# A nanobody against a Bacteroidota nucleotidyltransferase substrate binding protein

The surface this nanobody covers is mostly one helix near the end of the target chain, where leucines sit among glutamines and other polar residues, with a short loop alongside. The target is a nucleotidyltransferase substrate binding protein from Bacteroidota, possibly a single domain of it. All structures and outcomes here are computed, so any verdict on binding is a prediction from a modeled interface.

Target sequence: MENEDIRWVQRFNNFNKALNSLGVAIEEFREDENDEIVKVGMIKFFEMTYELAWNTMKDYYENQGETGIQGSKDAIKLSFTRGLITDAQKWFDMVDSRKLSVHTYDEDTANEVAKDIVDTYYNLFIQLQTRLQLEKLSS

Starting nanobody: EVQLVESGGGLVQAGGSLRLFCAASGFTASNYNMAWLRQAPGKRREWVALIYSDGETGYADSVKDRFTISRDNAKNTVSLQMNSLKPEDTAIYFCARVRIGKGMLWGQGTQVTVSS

Modelled complex:
């Protein structure tokens, strides 16, 4: 397929796979929120999905000729400015949670990150997925 | 059982307005991200407006500030208010439930024709 050869579309396909795994992990976490192995696994899928999300944003705008995107904050800011995402502050909160996720050995930190994934960040990923799917269809 | 049915299309003069309706059945529309897309003759289908399940909205640049997407949860409908219509807005308009990996659900479409 012509769209399947485009770098941002290939990255988007991987983002979709990671997001699906995160969704499954969230369902398992809701069944037993005290299961530490499930919680850490969900946080790991969040980390993977987050990295693929901002890199998909980067690849999407580089395909349009943008240069100088040098990290997740640059990608998020441009995506908000151009209307790819609607809530820049929640995405910046996610950047902070991604930094905290390396401290999952601390139970309070892990619980805070887990709560925010379930309550907020998963929906942000779903919204990005929806928006990029419409861009892919309109290409 | 699960379907989307569009209505409200028709012929209108440039500068006029129309309101499109999308009736959802077999599922609760407010649980999903819903969109309007359009297809002009000889053109690819393009997205026009998006309403997320949390109520946030998005618009294509070509219709921003002229079109408004909204949802009536009691009637399980999604609407598209189209103001300041231009001949370039002439197309078949489709309502869609957006879902990756399981396919998008489409309506049959409703024709909007804007005459000069």
């Amino acid at each position: 397929m012509e769209n399947e050869d485009i770098r941002w579309v290939q990255r988007f396909n991987n983002f979709n796979k990671a997001l699906n795994s995160l969704g499954v992990a969230i369902e398992e976490f809701r069944e037993d929120e005290n299961d530490e192995i499930v919680k850490v696994g969900m946080i790991k899928f969040f980390e993977m999905t987050y990295e693929l999300a901002w890199n998909t944003m980067k690849d999407y705008y580089e395909n349009q000729g943008e240069t100088g995107i040098q990290g997740s904050k640059d990608a998020i800011k441009l995506s908000f400015t151009r209307g790819l995402i609607t809530d820049a502050q929640k995405w910046f909160d996610m950047v902070d949670s991604r930094k905290l996720s390396v401290h999952t050995y601390d139970e309070d930190t892990a619980n805070e990150v887990a709560k925010d994934i379930v309550d907020t960040y998963y929906n942000l990923f779903i919204q990005l997925q929806t928006r990029l799917q419409l861009e892919k269809l309109s290409s | 059982e699960v379907q989307l049915v569009e209505s409200g299309g028709g012929l209108v003069q440039a500068g006029g307005s129309l309101r499109l309706f999308c009736a959802a059945s077999g599922f609760t529309a407010s649980n999903y991200n819903m969109a309007w897309l359009r297809q002009a003759p000889g053109k690819r289908r393009e997205w026009v407006a998006l309403i997320y399940s949390d109520g946030e909205t998005g618009y294509a640049d070509s219709v921003k500030d002229r079109f408004t997407i909204s949802r009536d949860n009691a009637k399980n409908t999604v609407s598209l208010q189209m103001n300041s219509l231009k001949p370039e807005d002439t197309a078949i308009y489709f309502c869609a439930r957006v879902r990756i990996g399981k396919g998008m659900l489409w309506g049959q479409g409703t024709q909007v024709t804007v005459s000069s």

Numbering runs sequentially along each chain, with no antibody scheme. At the start, the binder's A35, W47, L50 and V98 gather around target L134. Its CDR2 loop meets target Q127, and CDR3 stretches from target N16 to L137. Each mutant is built on and compared with the reference, the best design up to that point. Substitutions always refer to the binder.

## CDR2 and CDR3 along the helix

What happens with L50W/E56Q/V98F/I100Y?

Result: The mutant underperforms in silico by a wide margin. The binder's L50 and V98 lay against target T130 and L134, I100 reached N16, Q129 and Q133, and E56 grazed T86. The mutant cannot be placed reliably. Adding three aromatic side chains may crowd the interface, but no single substitution can be blamed.

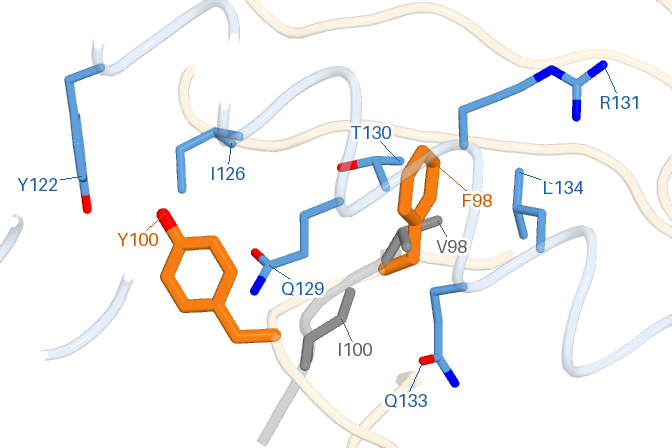
I100Y and V98F laid onto the earlier pose near target Q129, T130 and L134, with old side chains gray, new ones orange and target residues blue. Dashes in these pictures mark polar contacts in a single prediction; some don't hold up in repeat predictions, and the text doesn't count them.

How does S53Y/D54L/T57V/V98P fare?

Result: It falls far below the reference in silico. Binder Y53 gains a hydrogen bond to target N123, but L54 cannot keep the aspartate's bond to Q127, and P98 holds T130 while losing L134. V57 makes no lasting contact. Binder E56 now bonds to Q127, yet also approaches the similarly negative target D87. The losses apparently outweigh the gains.

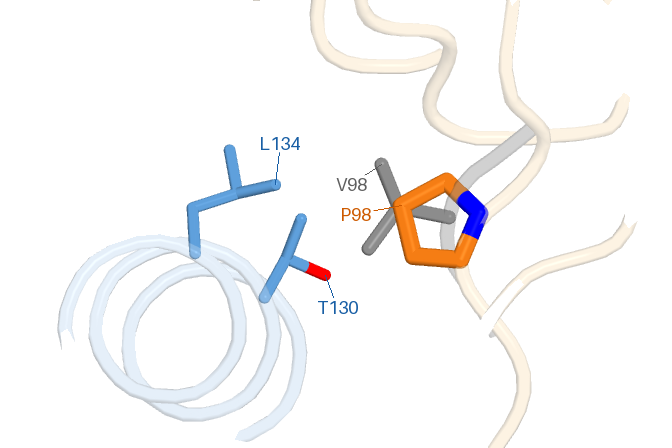
V98P beside target T130 and L134.

What does I100Y do alone?

Result: It outperforms the starting design in silico and becomes the reference. The tyrosine in CDR3 keeps the isoleucine's contacts with target N16 and Q129, trades Q133 for F12, and hydrogen-bonds to N16. A ring tipped with a hydroxyl plausibly suits this mixed aromatic and polar patch.

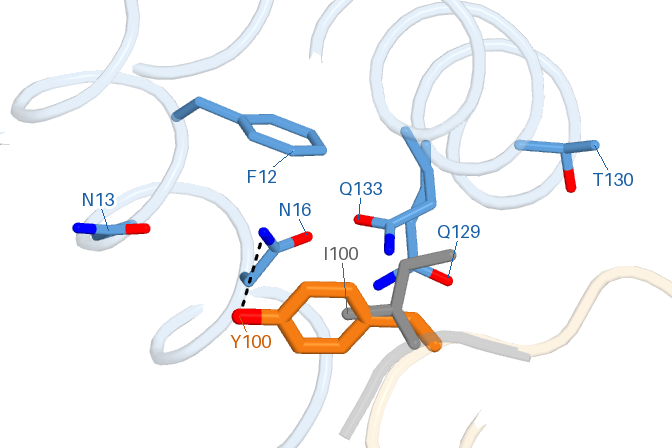
I100Y with target F12, N13, N16 and Q129.

## Around target L134 and Q127

What is the effect of A35W in CDR1?

Result: A35W underperforms heavily in silico. The alanine sat directly against target L134, and with tryptophan no dependable pose emerges. A space that fits a methyl group probably cannot take an indole ring.

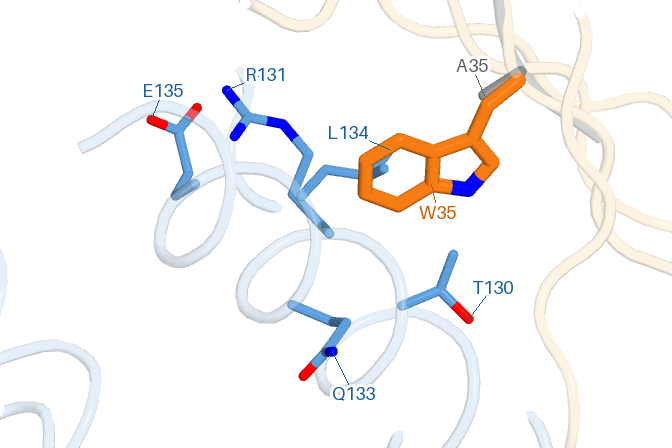
A35W laid onto the earlier pose near target T130, R131 and L134.

How about L50I/E56F, both in CDR2?

Result: This pair also underperforms badly in silico. Binder L50 touched target T130, R131 and L134, whereas isoleucine reaches only L134. F56 rests on target T86 as the glutamate did. Binder Y52 also loses its hydrogen bond to the Q127 backbone, and W47 its packing against E135. Isoleucine's earlier branch point may fit the helix less well, though E56F could share the blame.

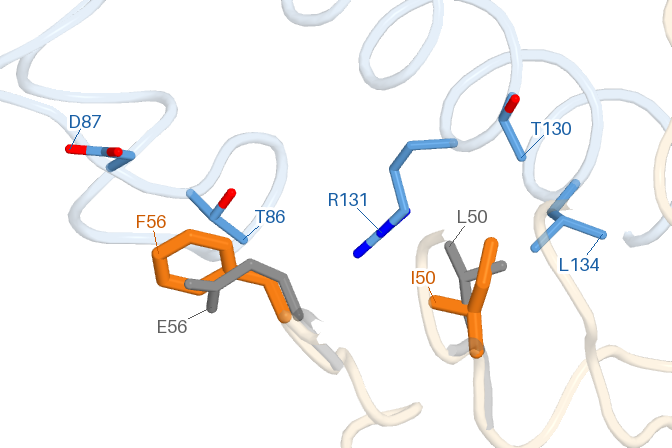
L50I and E56F with target T86, T130, R131 and L134.

Where does A35S/L50M/Y52Q/Y100S land?

Result: It lands far behind the reference in silico. The binder's A35 and L50 covered target L134, Y52 lay on Q127 and T130, and Y100 reached F12 and N16. No trustworthy pose remains. Losing two rings and making position 35 polar may remove too much packing at once.

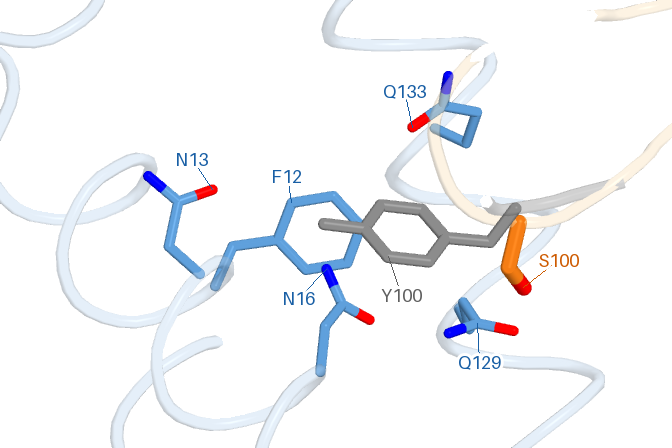
Y100S laid onto the earlier pose near target F12, N16 and Q129.

## The two loops flanking the center

Does K102A in CDR3 change anything?

Result: It ties with the reference in silico and is not kept. Neither lysine nor alanine holds a steady contact here, which fits the neutral outcome. Elsewhere, binder L37 picks up target L134 while W47 stops packing against E135.

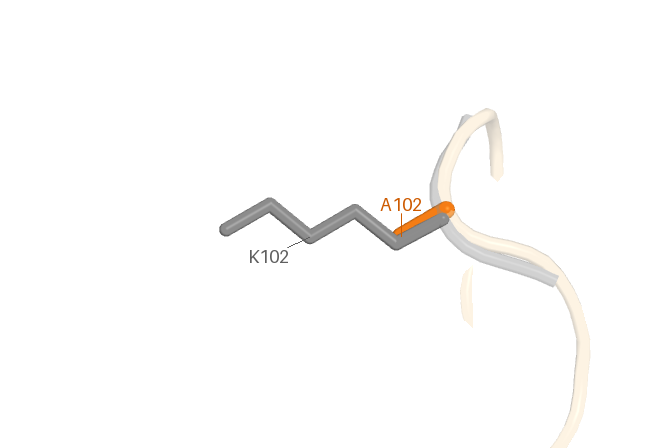
K102A, with no target residue near enough to draw.

What comes of Y52R/D54E/E56Q/V98F?

Result: The combination underperforms severely in silico. Binder Y52 and D54 both hydrogen-bonded to target Q127, E56 touched T86, and V98 met T130 and L134. The mutant has no reliable placement. Longer side chains may disturb the fit around Q127, but V98F is just as possible a cause.

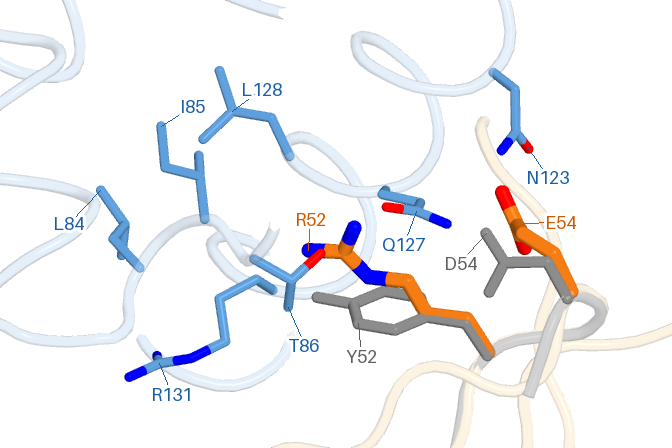
Y52R and D54E laid onto the earlier pose near target T86, Q127 and R131.

And V98I by itself?

Result: V98I matches the reference in silico and is left out. The isoleucine keeps the valine's contact with target T130 but not the one with L134. This CDR3 position appears to tolerate a slightly larger branched hydrophobic residue.

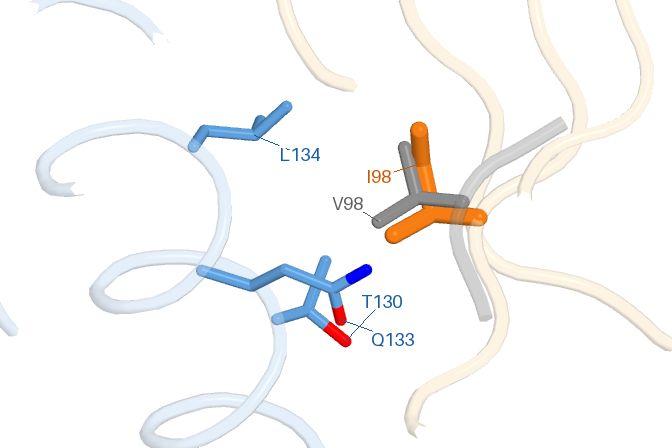
V98I with target T130, Q133 and L134.

What does Y52L do?

Result: On its own, it underperforms by a large margin in silico. The tyrosine lay across target Q127 and T130 and hydrogen-bonded to the Q127 backbone. With leucine, the binder finds no convincing pose. Hydrophobicity alone seems insufficient, and the flat ring, its hydroxyl or both are probably needed.

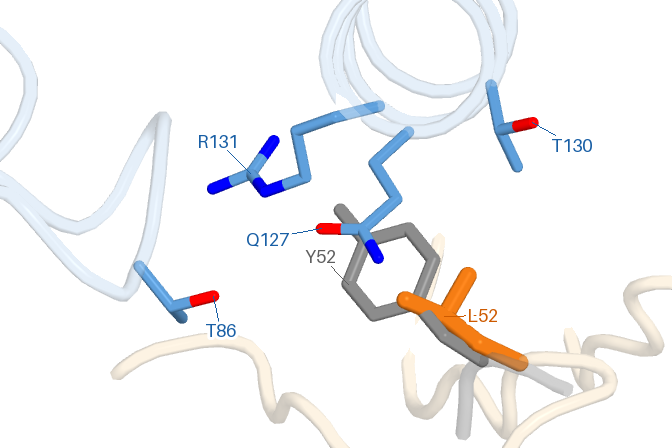
Y52L near target Q127, T130 and R131.

## Along CDR3

How does the pair R99A/K102A compare?

Result: It outperforms the reference in silico, and both alanines carry forward alongside Y100. Neither original side chain had a stable target contact, and A99 only brushes target Q133. The changes lie elsewhere: binder L37 gains target L134, V98 gains Q133, and Y100 moves its hydrogen bond from N16 to N13. Meanwhile, binder Y52 loses its bond to the Q127 backbone and W47 its packing on E135.

Because K102A alone was neutral, R99A or the pairing probably matters, perhaps by letting the loop settle differently.

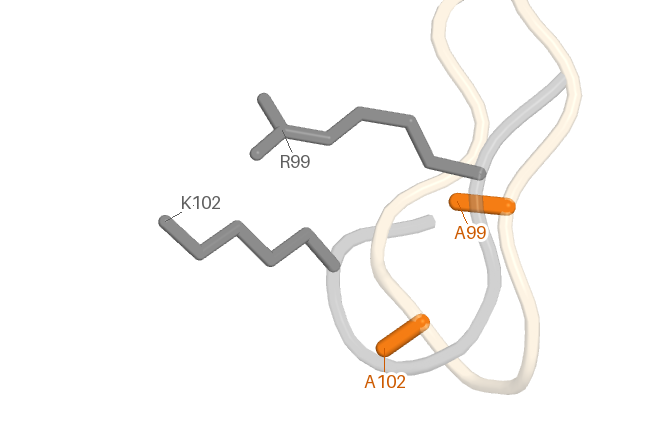
R99A and K102A, with no target residue within drawing range.

What about M104V?

Result: It underperforms in silico. Both side chains touch target L137, but binder L37 loses L134 and Y100 loses its bond to N13. Hydrogen bonds from binder R45 and Y52 to the target backbone evidently do not compensate. The longer, flexible methionine may seat this end of CDR3 better.

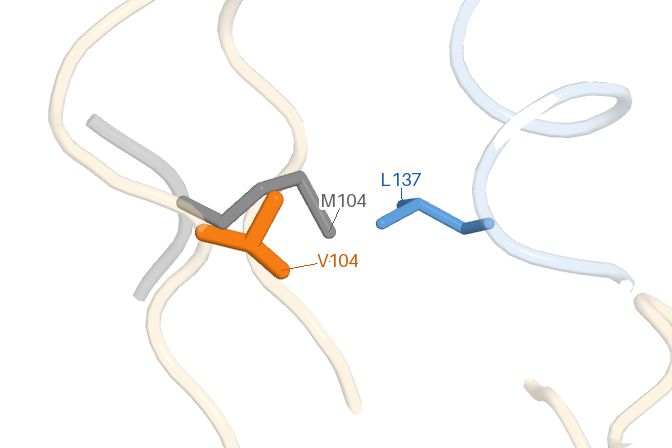
M104V beside target L137.

Does G103R make a difference?

Result: The mutant is level with the reference in silico, so the glycine stays. Neither residue engages the target consistently, suggesting that this position has room for a large charged side chain but gains nothing from it.

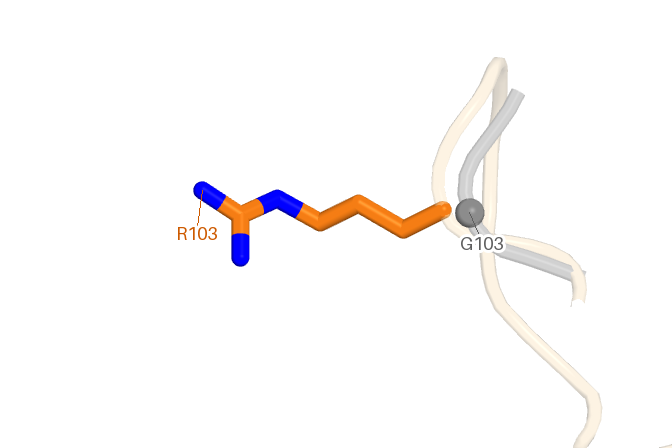
G103R, with no target residue close enough to show.

## Across the helix face and its edges

What follows from A35T/D54Q/V98N/Y100L?

Result: The mutant underperforms sharply in silico. Binder T35 still touches target L134, and Q54 keeps a bond to Q127 while adding N123. However, N98 retains only T130, and L100 leaves the F12 patch for I126. Binder L37 loses L134 and Y52 loses T130, although M104 gains L134. Thinner packing at the center is a plausible cause that these combined changes cannot confirm.

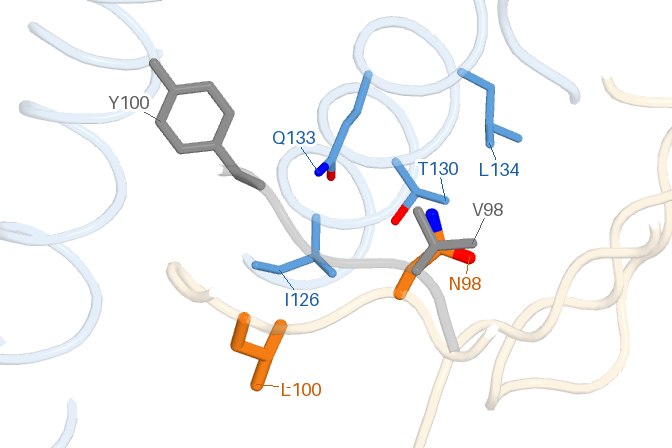
Y100L and V98N near target I126, T130 and L134, with the old binder laid onto the new pose.

How does Y52D/Y100F perform?

Result: It trails the reference by a long way in silico. Binder D52 makes none of the tyrosine's contacts with target Q127 and T130, and nearby D54 loses its bond to Q127. F100, lacking a hydroxyl, gives up the bond to target N13 and touches only Q129 and Q133. Given the earlier Y52L result, position 52 is a strong suspect.

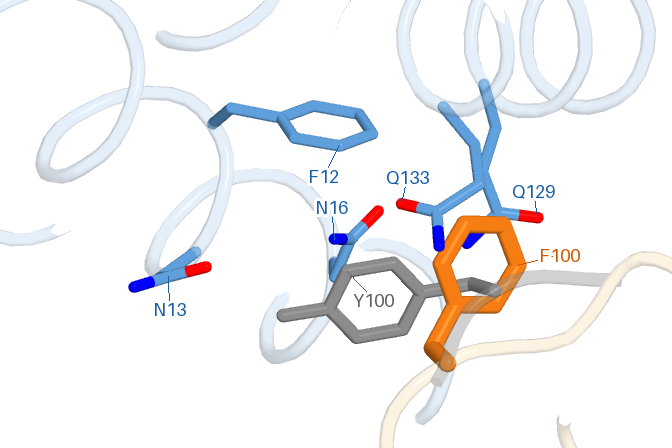
Y100F with target F12, N13, Q129 and Q133.

What is the outcome of L50E/Y52H/T57Y/A99N?

Result: It underperforms greatly in silico. Binder L50 and Y52 together covered target Q127, T130 and L134, while T57 and A99 made only glancing contact. The mutant yields no credible pose. Burying a glutamate against target L134 is likely costly, and Y52 is again replaced.

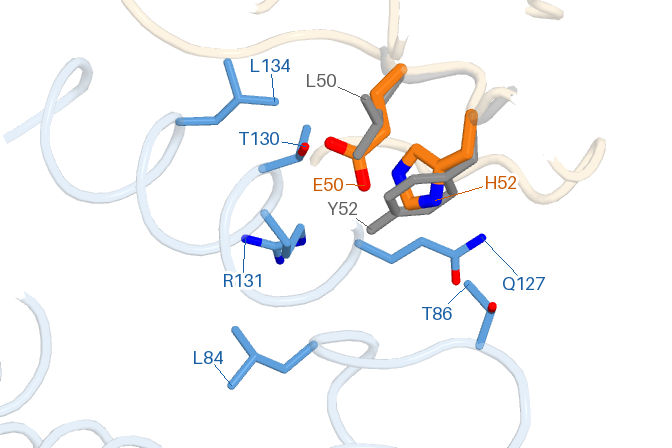
Y52H and L50E laid onto the earlier pose near target Q127, T130 and L134.

What happens with E56K/V98I/Y100P/G103R?

Result: It outperforms the reference in silico, and all four substitutions are kept. Where the glutamate touched target T86, K56 forms a salt bridge with D87, though it also nears the positive target K90. Binder P100 leaves the F12 patch to rest on I126, and the backbones of binder G101 and A102 now hydrogen-bond to target Q129. I98 touches only T130, and R103 has no steady partner.

V98I and G103R were each neutral alone, which points toward the charge reversal, a loop reshaped by proline, or both. Neither is tested separately.

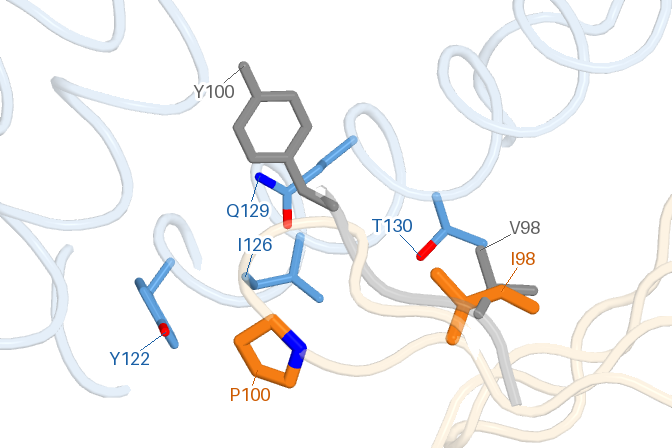
Y100P and V98I near target I126, Q129 and T130, with the old binder laid onto the new pose.

How does Y52K/A99H/P100W/A102T fare?

Result: It underperforms markedly in silico. The binder adopts a different pose. Its K52 sits by target L134 and L137, far from the tyrosine's place on Q127. The backbones of H99 and T102 bond to target R131, and W100 lies among Y60, R82, G83, L84 and E135. These contacts reflect the relocation and say little about each substitution's fit at the original site.

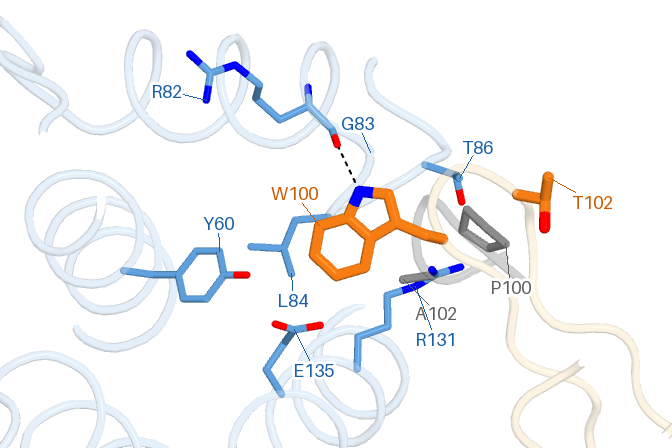
P100W and A102T near target Y60, R82, L84 and R131, with the old binder laid onto the new pose.

## What this target wants from a binder

The best design carries E56K/V98I/R99A/I100P/K102A/G103R relative to the start. It far outperforms that start in silico, and its interface is predicted with confidence.

Final nanobody: EVQLVESGGGLVQAGGSLRLFCAASGFTASNYNMAWLRQAPGKRREWVALIYSDGKTGYADSVKDRFTISRDNAKNTVSLQMNSLKPEDTAIYFCARIAPGARMLWGQGTQVTVSS

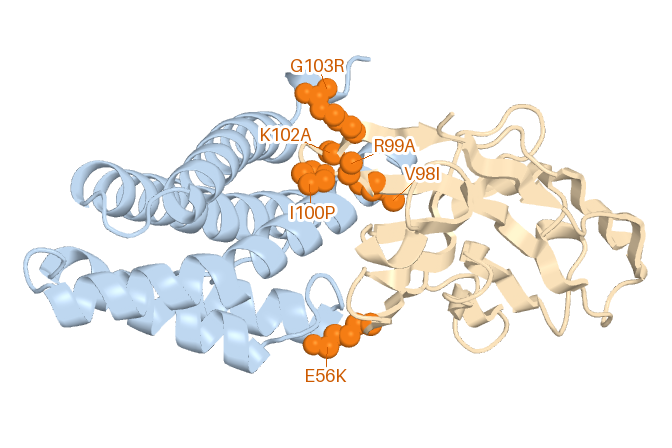
The whole final complex, with the target pale blue, the binder pale orange and side chains that differ from the start as orange spheres.

The predictions favor a snug hydrophobic cradle for target L134, formed by binder A35, L37, W47 and L50, with position 35 kept small. Methionine at 104 fares better than valine and joins binder W106 against target L137. Valine or isoleucine suits position 98, beside target T130, which also hydrogen-bonds to binder N33. In the framework, R44 and W47 add hydrogen bonds at the end of the target chain.

In CDR2, the predictions favor tyrosine at 52, lying across target Q127 and T130, with D54 bonding to Q127. The best design also has lysine at 56, opposite target D87. In CDR3, they favor alanines at 99 and 102 together. Position 100 has two workable options: a tyrosine reaching target F12 or, in the best design, a proline on I126 with the neighboring backbone bonded to Q129.

The modeled outcomes argue against bulk at 35, shortening M104 to valine, and replacing Y52. Every mutant that changes L50, or puts an aromatic, polar or proline residue at 98, also does much worse, though always with other substitutions present.